Student: The target is an N-acetyltransferase, with this sequence: MEDFPRWAEAMAHESARFIGGPMAPEASWRGFMTVAGAWALTGVSMFSMIDKATGLWMGRIGPWRPEGWPGNEVGYGVHPEARGKGLAYEAAVAAMDYAFDVLDWPDVIHCIDPANVASQALASRLGSSLIGPTKLPPPYDHVSPDKWGQSREHWRAARRS

The starting minibinder is: MSEEDEARVVVFPLEGERVDVLRSGSELFLMPQNLYRRLKKSASSRKDAVRKIDEAYAEYVRRHGRKVVRRR

The predicted pose of the binder on its target:
Amino acid sequence: MEDFPRWAEAMAHESARFIGGPMAPEASWRGFMTVAGAWALTGVSMFSMIDKATGLWMGRIGPWRPEGWPGNEVGYGVHPEARGKGLAYEAAVAAMDYAFDVLDWPDVIHCIDPANVASQALASRLGSSLIGPTKLPPPYDHVSPDKWGQSREHWRAARRS
Amino acid sequence: MSEEDEARVVVFPLEGERVDVLRSGSELFLMPQNLYRRLKKSASSRKDAVRKIDEAYAEYVRRHGRKVVRRR
Repeated sequence: MEDFPRWAEAMAHESARFIGGPMAPEASWRGFMTVAGAWALTGVSMFSMIDKATGLWMGRIGPWRPEGWPGNEVGYGVHPEARGKGLAYEAAVAAMDYAFDVLDWPDVIHCIDPANVASQALASRLGSSLIGPTKLPPPYDHVSPDKWGQSREHWRAARRS
Repeated sequence: MSEEDEARVVVFPLEGERVDVLRSGSELFLMPQNLYRRLKKSASSRKDAVRKIDEAYAEYVRRHGRKVVRRR
């Protein structure tokens, strides 16, 4: 199935430097299986972004709250082929609606490397604001991301105007 | 931006199971990893897999309307 090979391509690409990569396929397999395990055990995990015209896997996006996480995250990681096409924003809006309205989360965060301008721009476009520095649990305890976020009320108000 | 122009969250049965699939504008479906893999097992191509999802989505909307459903 083409999902893991494309996941591995995304994680091997230089753009993955902000999310624990670049990494070899053997290393990226663990993250892939962790997302699947979260679905199986909790029913809450990141979605696969599937291109409607081609059926290709284009990235991952959605709820992410593993043990020790600094909040209720909507996280995202797109395949290099999806960059610059607006697909990340389109998918993020759906994921935010899901987190707030299906999961009934009161707040959403995004953990973003301070150097990751593209992800900051996406968070800002969604209406999220910089909250401040945060920490991630092992094996990510060596990175120093910023936490961005917004409340459900803020999201709903912005979507109605 | 109106609700008609935004992605919709749909909860629908697929082979007797409730599966959360998100329609993200006109370009994407967002689906659990195992759903994508199961559809590939039963489909002759990637396009056929997506068509099956489109058909299931359309059938669900015909039966239930477009509603966001809280998980329990």

Tutor: Every structure and outcome here reflects how a prediction model sees the interface, and none comes from a laboratory measurement.

Student: What does p.Met31Val do to the binder?

Tutor: Predicted binding is improved, and this becomes the parent sequence. Position 31 lies in the binder's third strand, which pairs with a target strand. Like methionine, valine makes backbone hydrogen bonding with target Ser48 and rests against target Ile50, while binder Leu28 gains contact with target Met49. Valine's branched side chain suits strands, so it may steady the pairing.

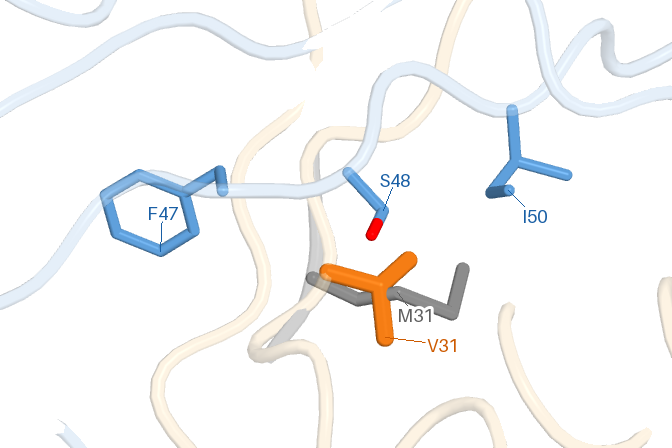
Close-up of p.Met31Val, with the old side chain gray, the new one orange, and target Phe47, Ser48 and Ile50 blue. Each close-up shows one of several predicted models, with close polar atoms joined by dashes; the discussion ignores those that don't recur across predictions.

Student: What about p.Leu30Asn?

Tutor: It is strongly disfavored by the calculation. Leu30, in the same strand, sits among target Phe47, Met49, Ile61 and Ala91. With asparagine, no reliable complex emerges. A polar amide probably cannot replace a leucine in such hydrophobic surroundings.

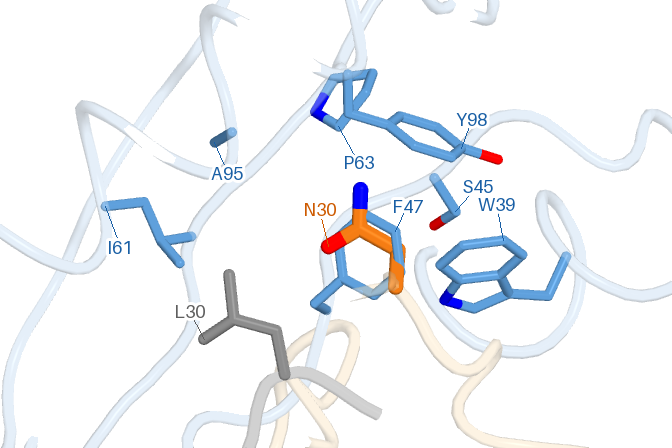
p.Leu30Asn laid onto the earlier pose, with target residues including Phe47, Ile61 and Tyr98.

Student: And p.Ile53Tyr?

Tutor: Computed binding drops sharply, and the binder's placement becomes uncertain. Ile53, in the binder's second helix, has no consistent contact with the target, so contacts don't explain this. A bulky ring might disturb the binder's own fold.

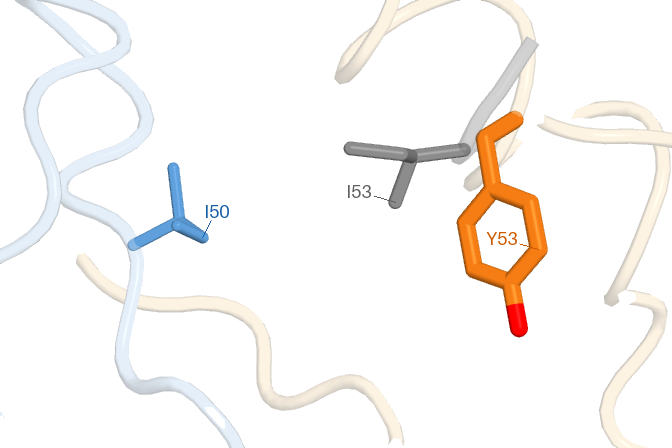
p.Ile53Tyr, shown with target Ile50.

Student: How does p.Val31Ala fare?

Tutor: It is far inferior by the score. Valine pairs with target Ser48 and leans on target Ile50, whereas the alanine variant has no dependable pose. Alanine has the same backbone groups, but its lone methyl presumably covers too little of Ile50 and supports a strand less well.

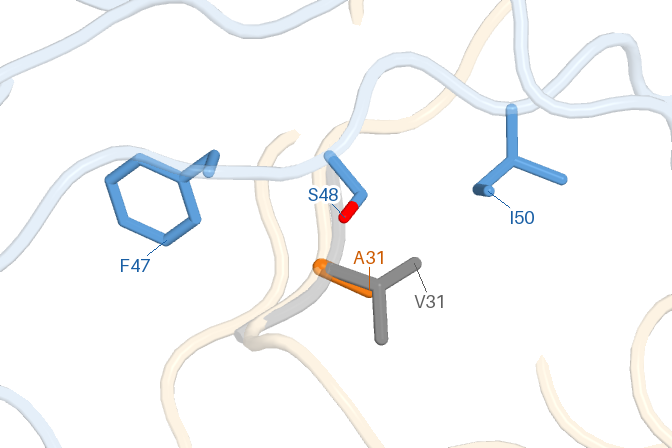
p.Val31Ala beside target Phe47, Ser48 and Ile50.

Student: What happens with p.Glu27Arg?

Tutor: Predicted binding is greatly reduced. Glu27, in the loop before the third strand, pairs its backbone with target Lys52 and touches target Leu87. It also lies near target Asp51, a like charge, so arginine could look attractive, yet the model cannot dock this variant convincingly. Perhaps a positive charge fits poorly beside Lys52.

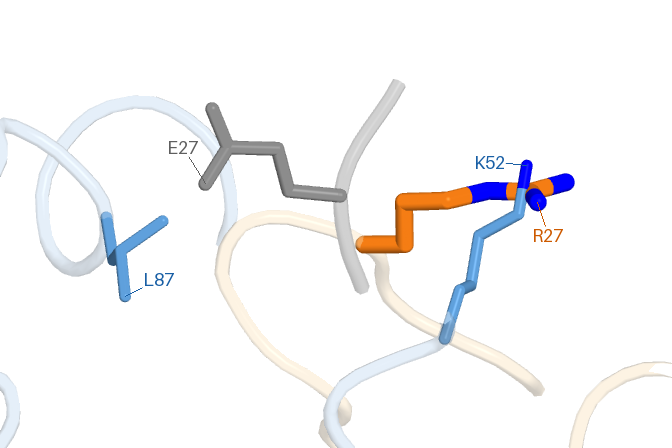
p.Glu27Arg laid onto the earlier pose, with target Lys52 and Leu87.

Student: What does p.Lys40Leu bring?

Tutor: It outperforms the parent sequence in silico and replaces it. Lys40, in the binder's first helix, forms a salt bridge with target Glu2. Leucine gives that up and lies against target Glu2 and Asp3. Binder Gly25 gains a backbone hydrogen bond to target Lys52, and binder Arg46 moves its hydrogen bond from the backbone of target Thr54 to that of Glu2, while binder Gln33 loses its packing against target Ala36. An exposed salt bridge is often worth little, and leucine may seat the target's N-terminus better.

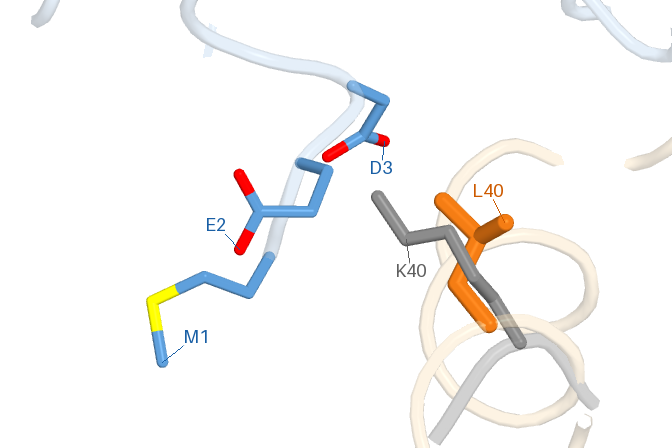
p.Lys40Leu with target Met1, Glu2 and Asp3.

Student: With Val31 and Leu40 in place, what of p.Val31Gln?

Tutor: Computed binding goes down steeply. Valine's contacts with target Ser48 and Ile50 give way to an unresolved binding mode. Glutamine is about as long as the original methionine but polar. Taken with alanine, this suggests that the position needs both some bulk and a nonpolar surface.

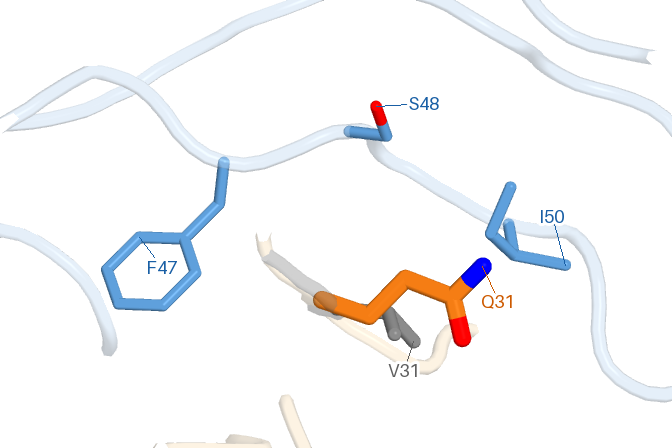
p.Val31Gln next to target Phe47, Ser48 and Ile50.

Student: And p.Glu17Leu?

Tutor: Predicted binding is essentially unchanged, so the parent sequence stays. Neither side chain at this position in the second strand makes lasting contact with the target, which likely leaves the added hydrophobic surface without a partner.

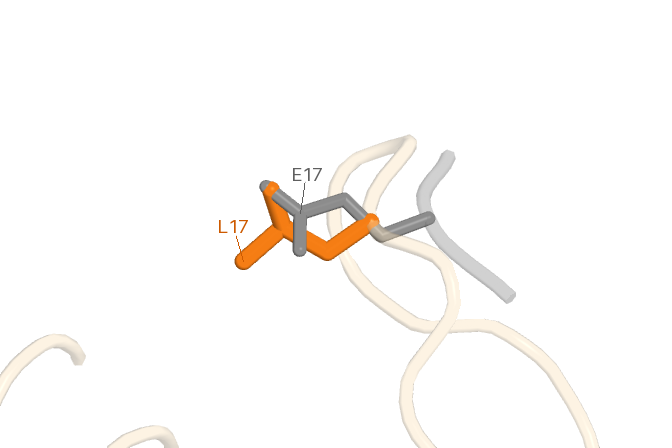
p.Glu17Leu, with no target residue close enough to be drawn.

Student: How about p.Val11Ile?

Tutor: It is about level by the score and isn't kept. Val11, in the first strand, only grazes target Val102, and isoleucine makes fuller contact with it. The chemistry matches, but one extra carbon here seems too little to matter.

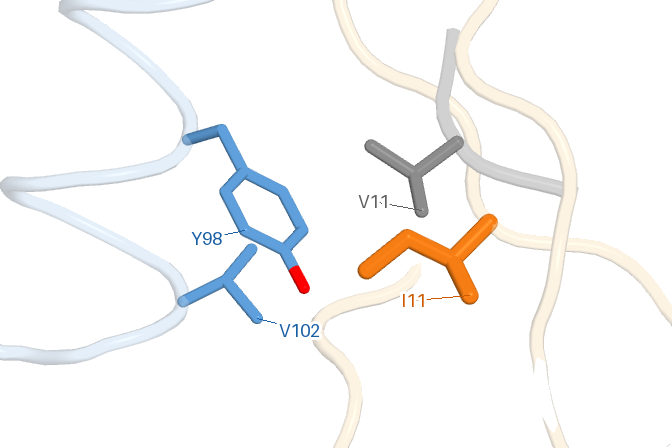
p.Val11Ile with target Tyr98 and Val102.

Student: What comes of p.Ser24Ile + p.Leu28Ile + p.Arg46Gln?

Tutor: The combination underperforms badly in silico, with no trustworthy pose. In the parent sequence, loop residue Ser24 hydrogen bonds to the backbone of target Glu90 and Ala91. Leu28 lies against target Met49, Leu87 and Glu90, and its backbone bonds to Glu90. Arg46, in the second helix, bonds to the backbone of target Glu2 and rests on target Gly55 and Leu56. The edits remove a hydroxyl, reshape a packed side chain and drop a charge, and any of them could be responsible.

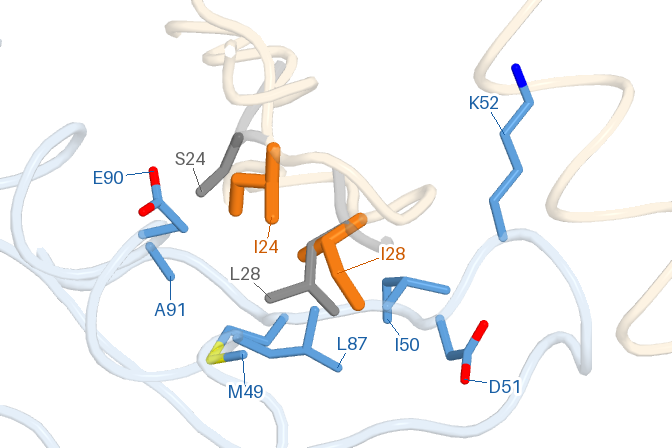
p.Ser24Ile and p.Leu28Ile, with target residues including Met49, Leu87, Glu90 and Ala91.

Student: And p.Glu27Phe + p.Tyr36Glu + p.Arg72Leu?

Tutor: The calculation heavily disfavors it. Phe27 touches target Leu87 and Glu90 but lacks the backbone bonds Glu27 makes to target Lys52 and Glu90. In the first helix, Tyr36 covers target Asp3 and Ile50 and bonds to the backbone of target Gly55, while Glu36 merely puts a like charge near Asp3. At the binder's tail, Arg72 touches target Asp101, and leucine meets target Val102 instead.

The pose also shifts, with binder Asp20 leaving target Tyr98 and binder Gln33 losing its bond to target Phe32. The lost hydrogen bonds and the repulsion are plausible causes, but no single edit can be blamed.

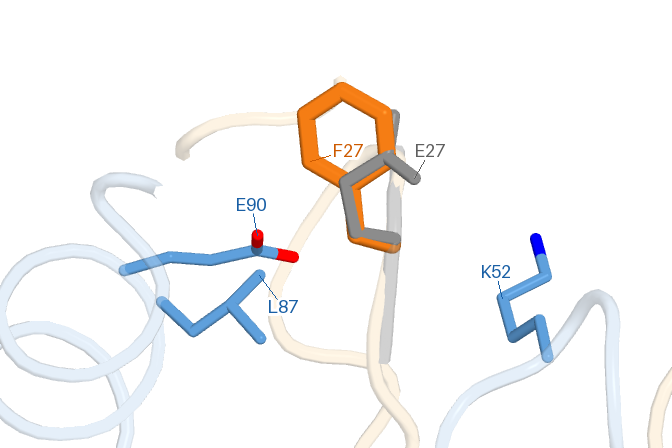
p.Glu27Phe with target Lys52, Leu87 and Glu90.

Student: What does p.Gln33Phe do?

Tutor: Predicted binding is reduced. Gln33, in the first helix, touches target Phe32 and Val35 and hydrogen bonds to the Phe32 backbone. Phenylalanine reaches further, to target Trp7 and Ala36 as well, and gains backbone bonding with target Met46. However, the side-chain hydrogen bond disappears, as does the one from binder Arg46 to target Glu2. The broader packing apparently fails to repay those losses.

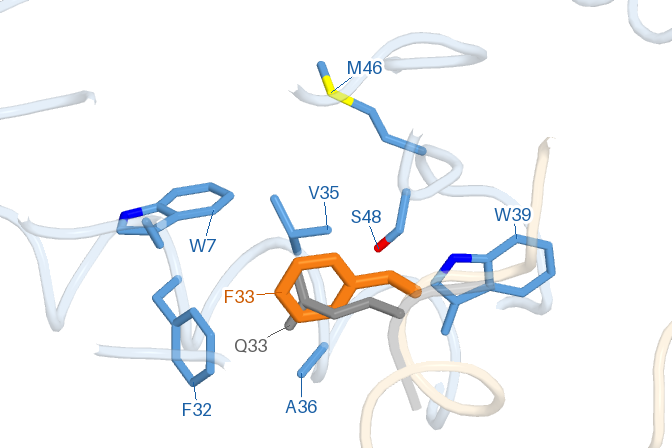
p.Gln33Phe among target residues including Trp7, Phe32, Val35, Ala36 and Met46.

Student: How does p.Asp20Leu + p.Phe29Met + p.Val31Ile fare?

Tutor: It is superior by the score, and all three edits enter the parent sequence. Asp20, in the second strand, touches and hydrogen bonds to target Tyr98. Leucine packs against both Tyr98 and target Phe47, and binder Arg18 takes over the hydrogen bond. Binder Leu22 leaves those two rings and gains contact with target Glu90.

In the third strand, Met29 keeps phenylalanine's backbone pairing with target Ile50 and its contact with target Lys52, adding packing against Ile50. Ile31 keeps valine's contacts. A leucine between aromatic rings is an appealing explanation, but this variant cannot divide the credit.

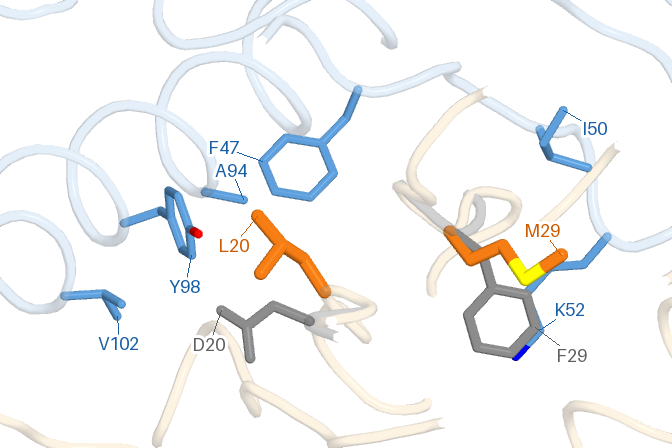
p.Asp20Leu and p.Phe29Met, with target residues including Phe47, Ile50, Lys52 and Tyr98.

Student: What about p.Arg8Tyr?

Tutor: Computed binding hardly moves, and the edit is left behind. Arg8, in a loop, only brushes target Val93, Asp97 and Arg159, and tyrosine finds no regular partner. Binder Val69 gains contact with target Asp101 while binder Val11 loses target Tyr98. This side chain seems to contribute little either way.

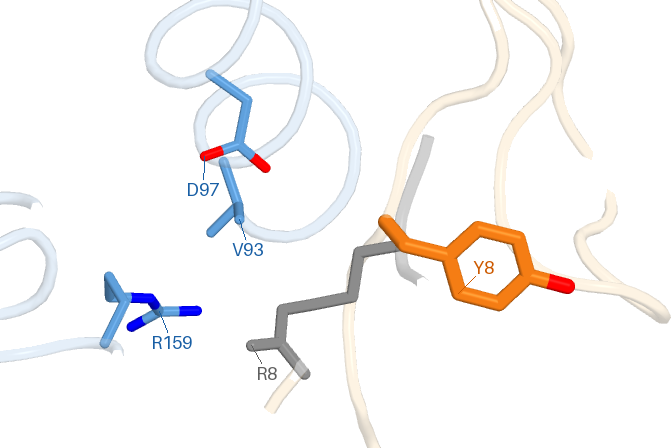
p.Arg8Tyr with target Val93, Asp97 and Arg159.

Student: And p.Arg70Leu?

Tutor: It falls far below the parent sequence in silico, and the model settles on no clear complex. Arg70, near the binder's C-terminus, only skims target Asp101 and Val102, so direct contacts don't account for so large a drop. Its positive charge may matter near this acidic part of the target.

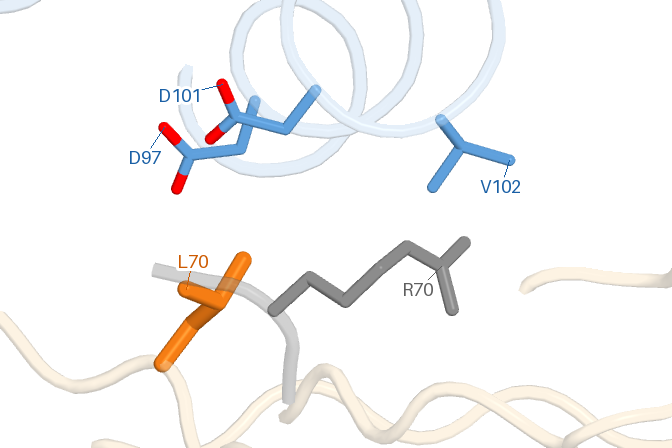
p.Arg70Leu laid onto the earlier pose, with target Asp97, Asp101 and Val102.

Student: What happens with p.Met29Phe?

Tutor: It is favored by the calculation and becomes the parent sequence. The restored phenylalanine keeps the backbone pairing with target Ile50 and the contact with target Lys52, though not methionine's packing on Ile50. The backbones of binder Arg8 and Val9 now bond to target Asp97, and binder Leu22 reaches target Val93, while binder Asp54 loses its salt bridge to Lys52. The rigid ring may position the binder better. This also implies that the earlier triple edit owed its gain to Leu20, Ile31 or both.

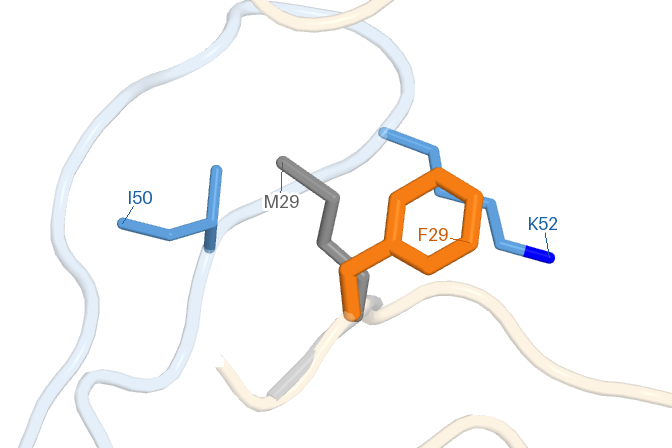
p.Met29Phe with target Ile50 and Lys52.

Student: And p.Tyr36Leu?

Tutor: Predicted binding is much reduced. Leucine still touches target Ile50 but loses tyrosine's contact with target Asp3 and its hydrogen bond to the backbone of target Gly55. Binder Arg8 and Val9 let go of target Asp97, and binder Glu27 of target Glu90. A regained salt bridge from binder Asp54 to target Lys52 and a contact from binder Val69 to target Asp101 don't compensate. Tyrosine's reach and hydroxyl both seem useful, and the glutamate tried earlier lacks them too.

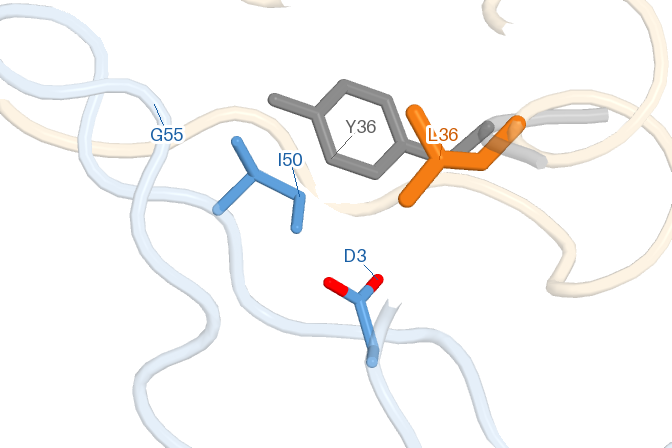
p.Tyr36Leu with target Asp3, Ile50 and Gly55.

Student: Which design comes out best overall?

Tutor: The one with p.Asp20Leu + p.Met31Ile + p.Lys40Leu relative to the start. It is far superior to the starting design by the score, and its interface is predicted with confidence.

Its sequence is: MSEEDEARVVVFPLEGERVLVLRSGSELFLIPQNLYRRLLKSASSRKDAVRKIDEAYAEYVRRHGRKVVRRR

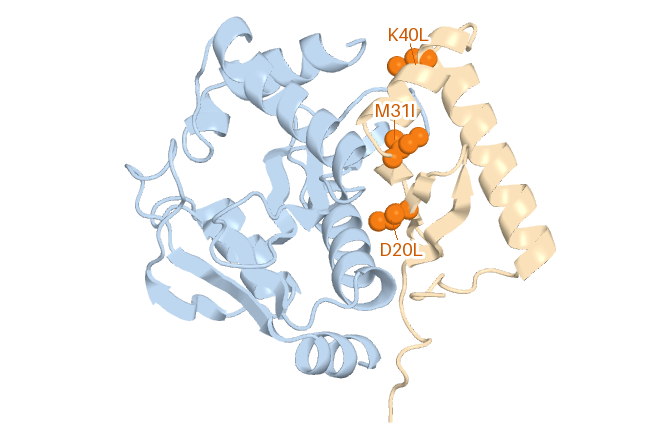
The whole final complex, with the target pale blue, the binder pale orange and side chains that differ from the start as orange spheres.

Student: So what does this target want from a binder?

Tutor: The predictions favor a binder strand whose backbone, at positions 27, 29 and 31, pairs with target Lys52, Ile50 and Ser48. Along it, they favor phenylalanine over methionine at 29, leucine at 30 against target Phe47, Ile61 and Ala91, and a branched hydrophobic residue, valine or isoleucine, at 31 over target Ile50. Leucine at binder position 20 fits against target Phe47 and Tyr98, although it is never tested alone, and leucine at 40 suits the target's N-terminus.

Around that core, the predictions favor binder Gln33 and Tyr36, whose side chains both pack and hydrogen bond to the target's backbone, and they favor keeping Glu27, Ile53 and Arg70. They disfavor a polar residue at 30, a tiny or polar one at 31, and trading those hydrogen bonds for purely hydrophobic contact. The edits tried at 8, 11 and 17 make little computed difference.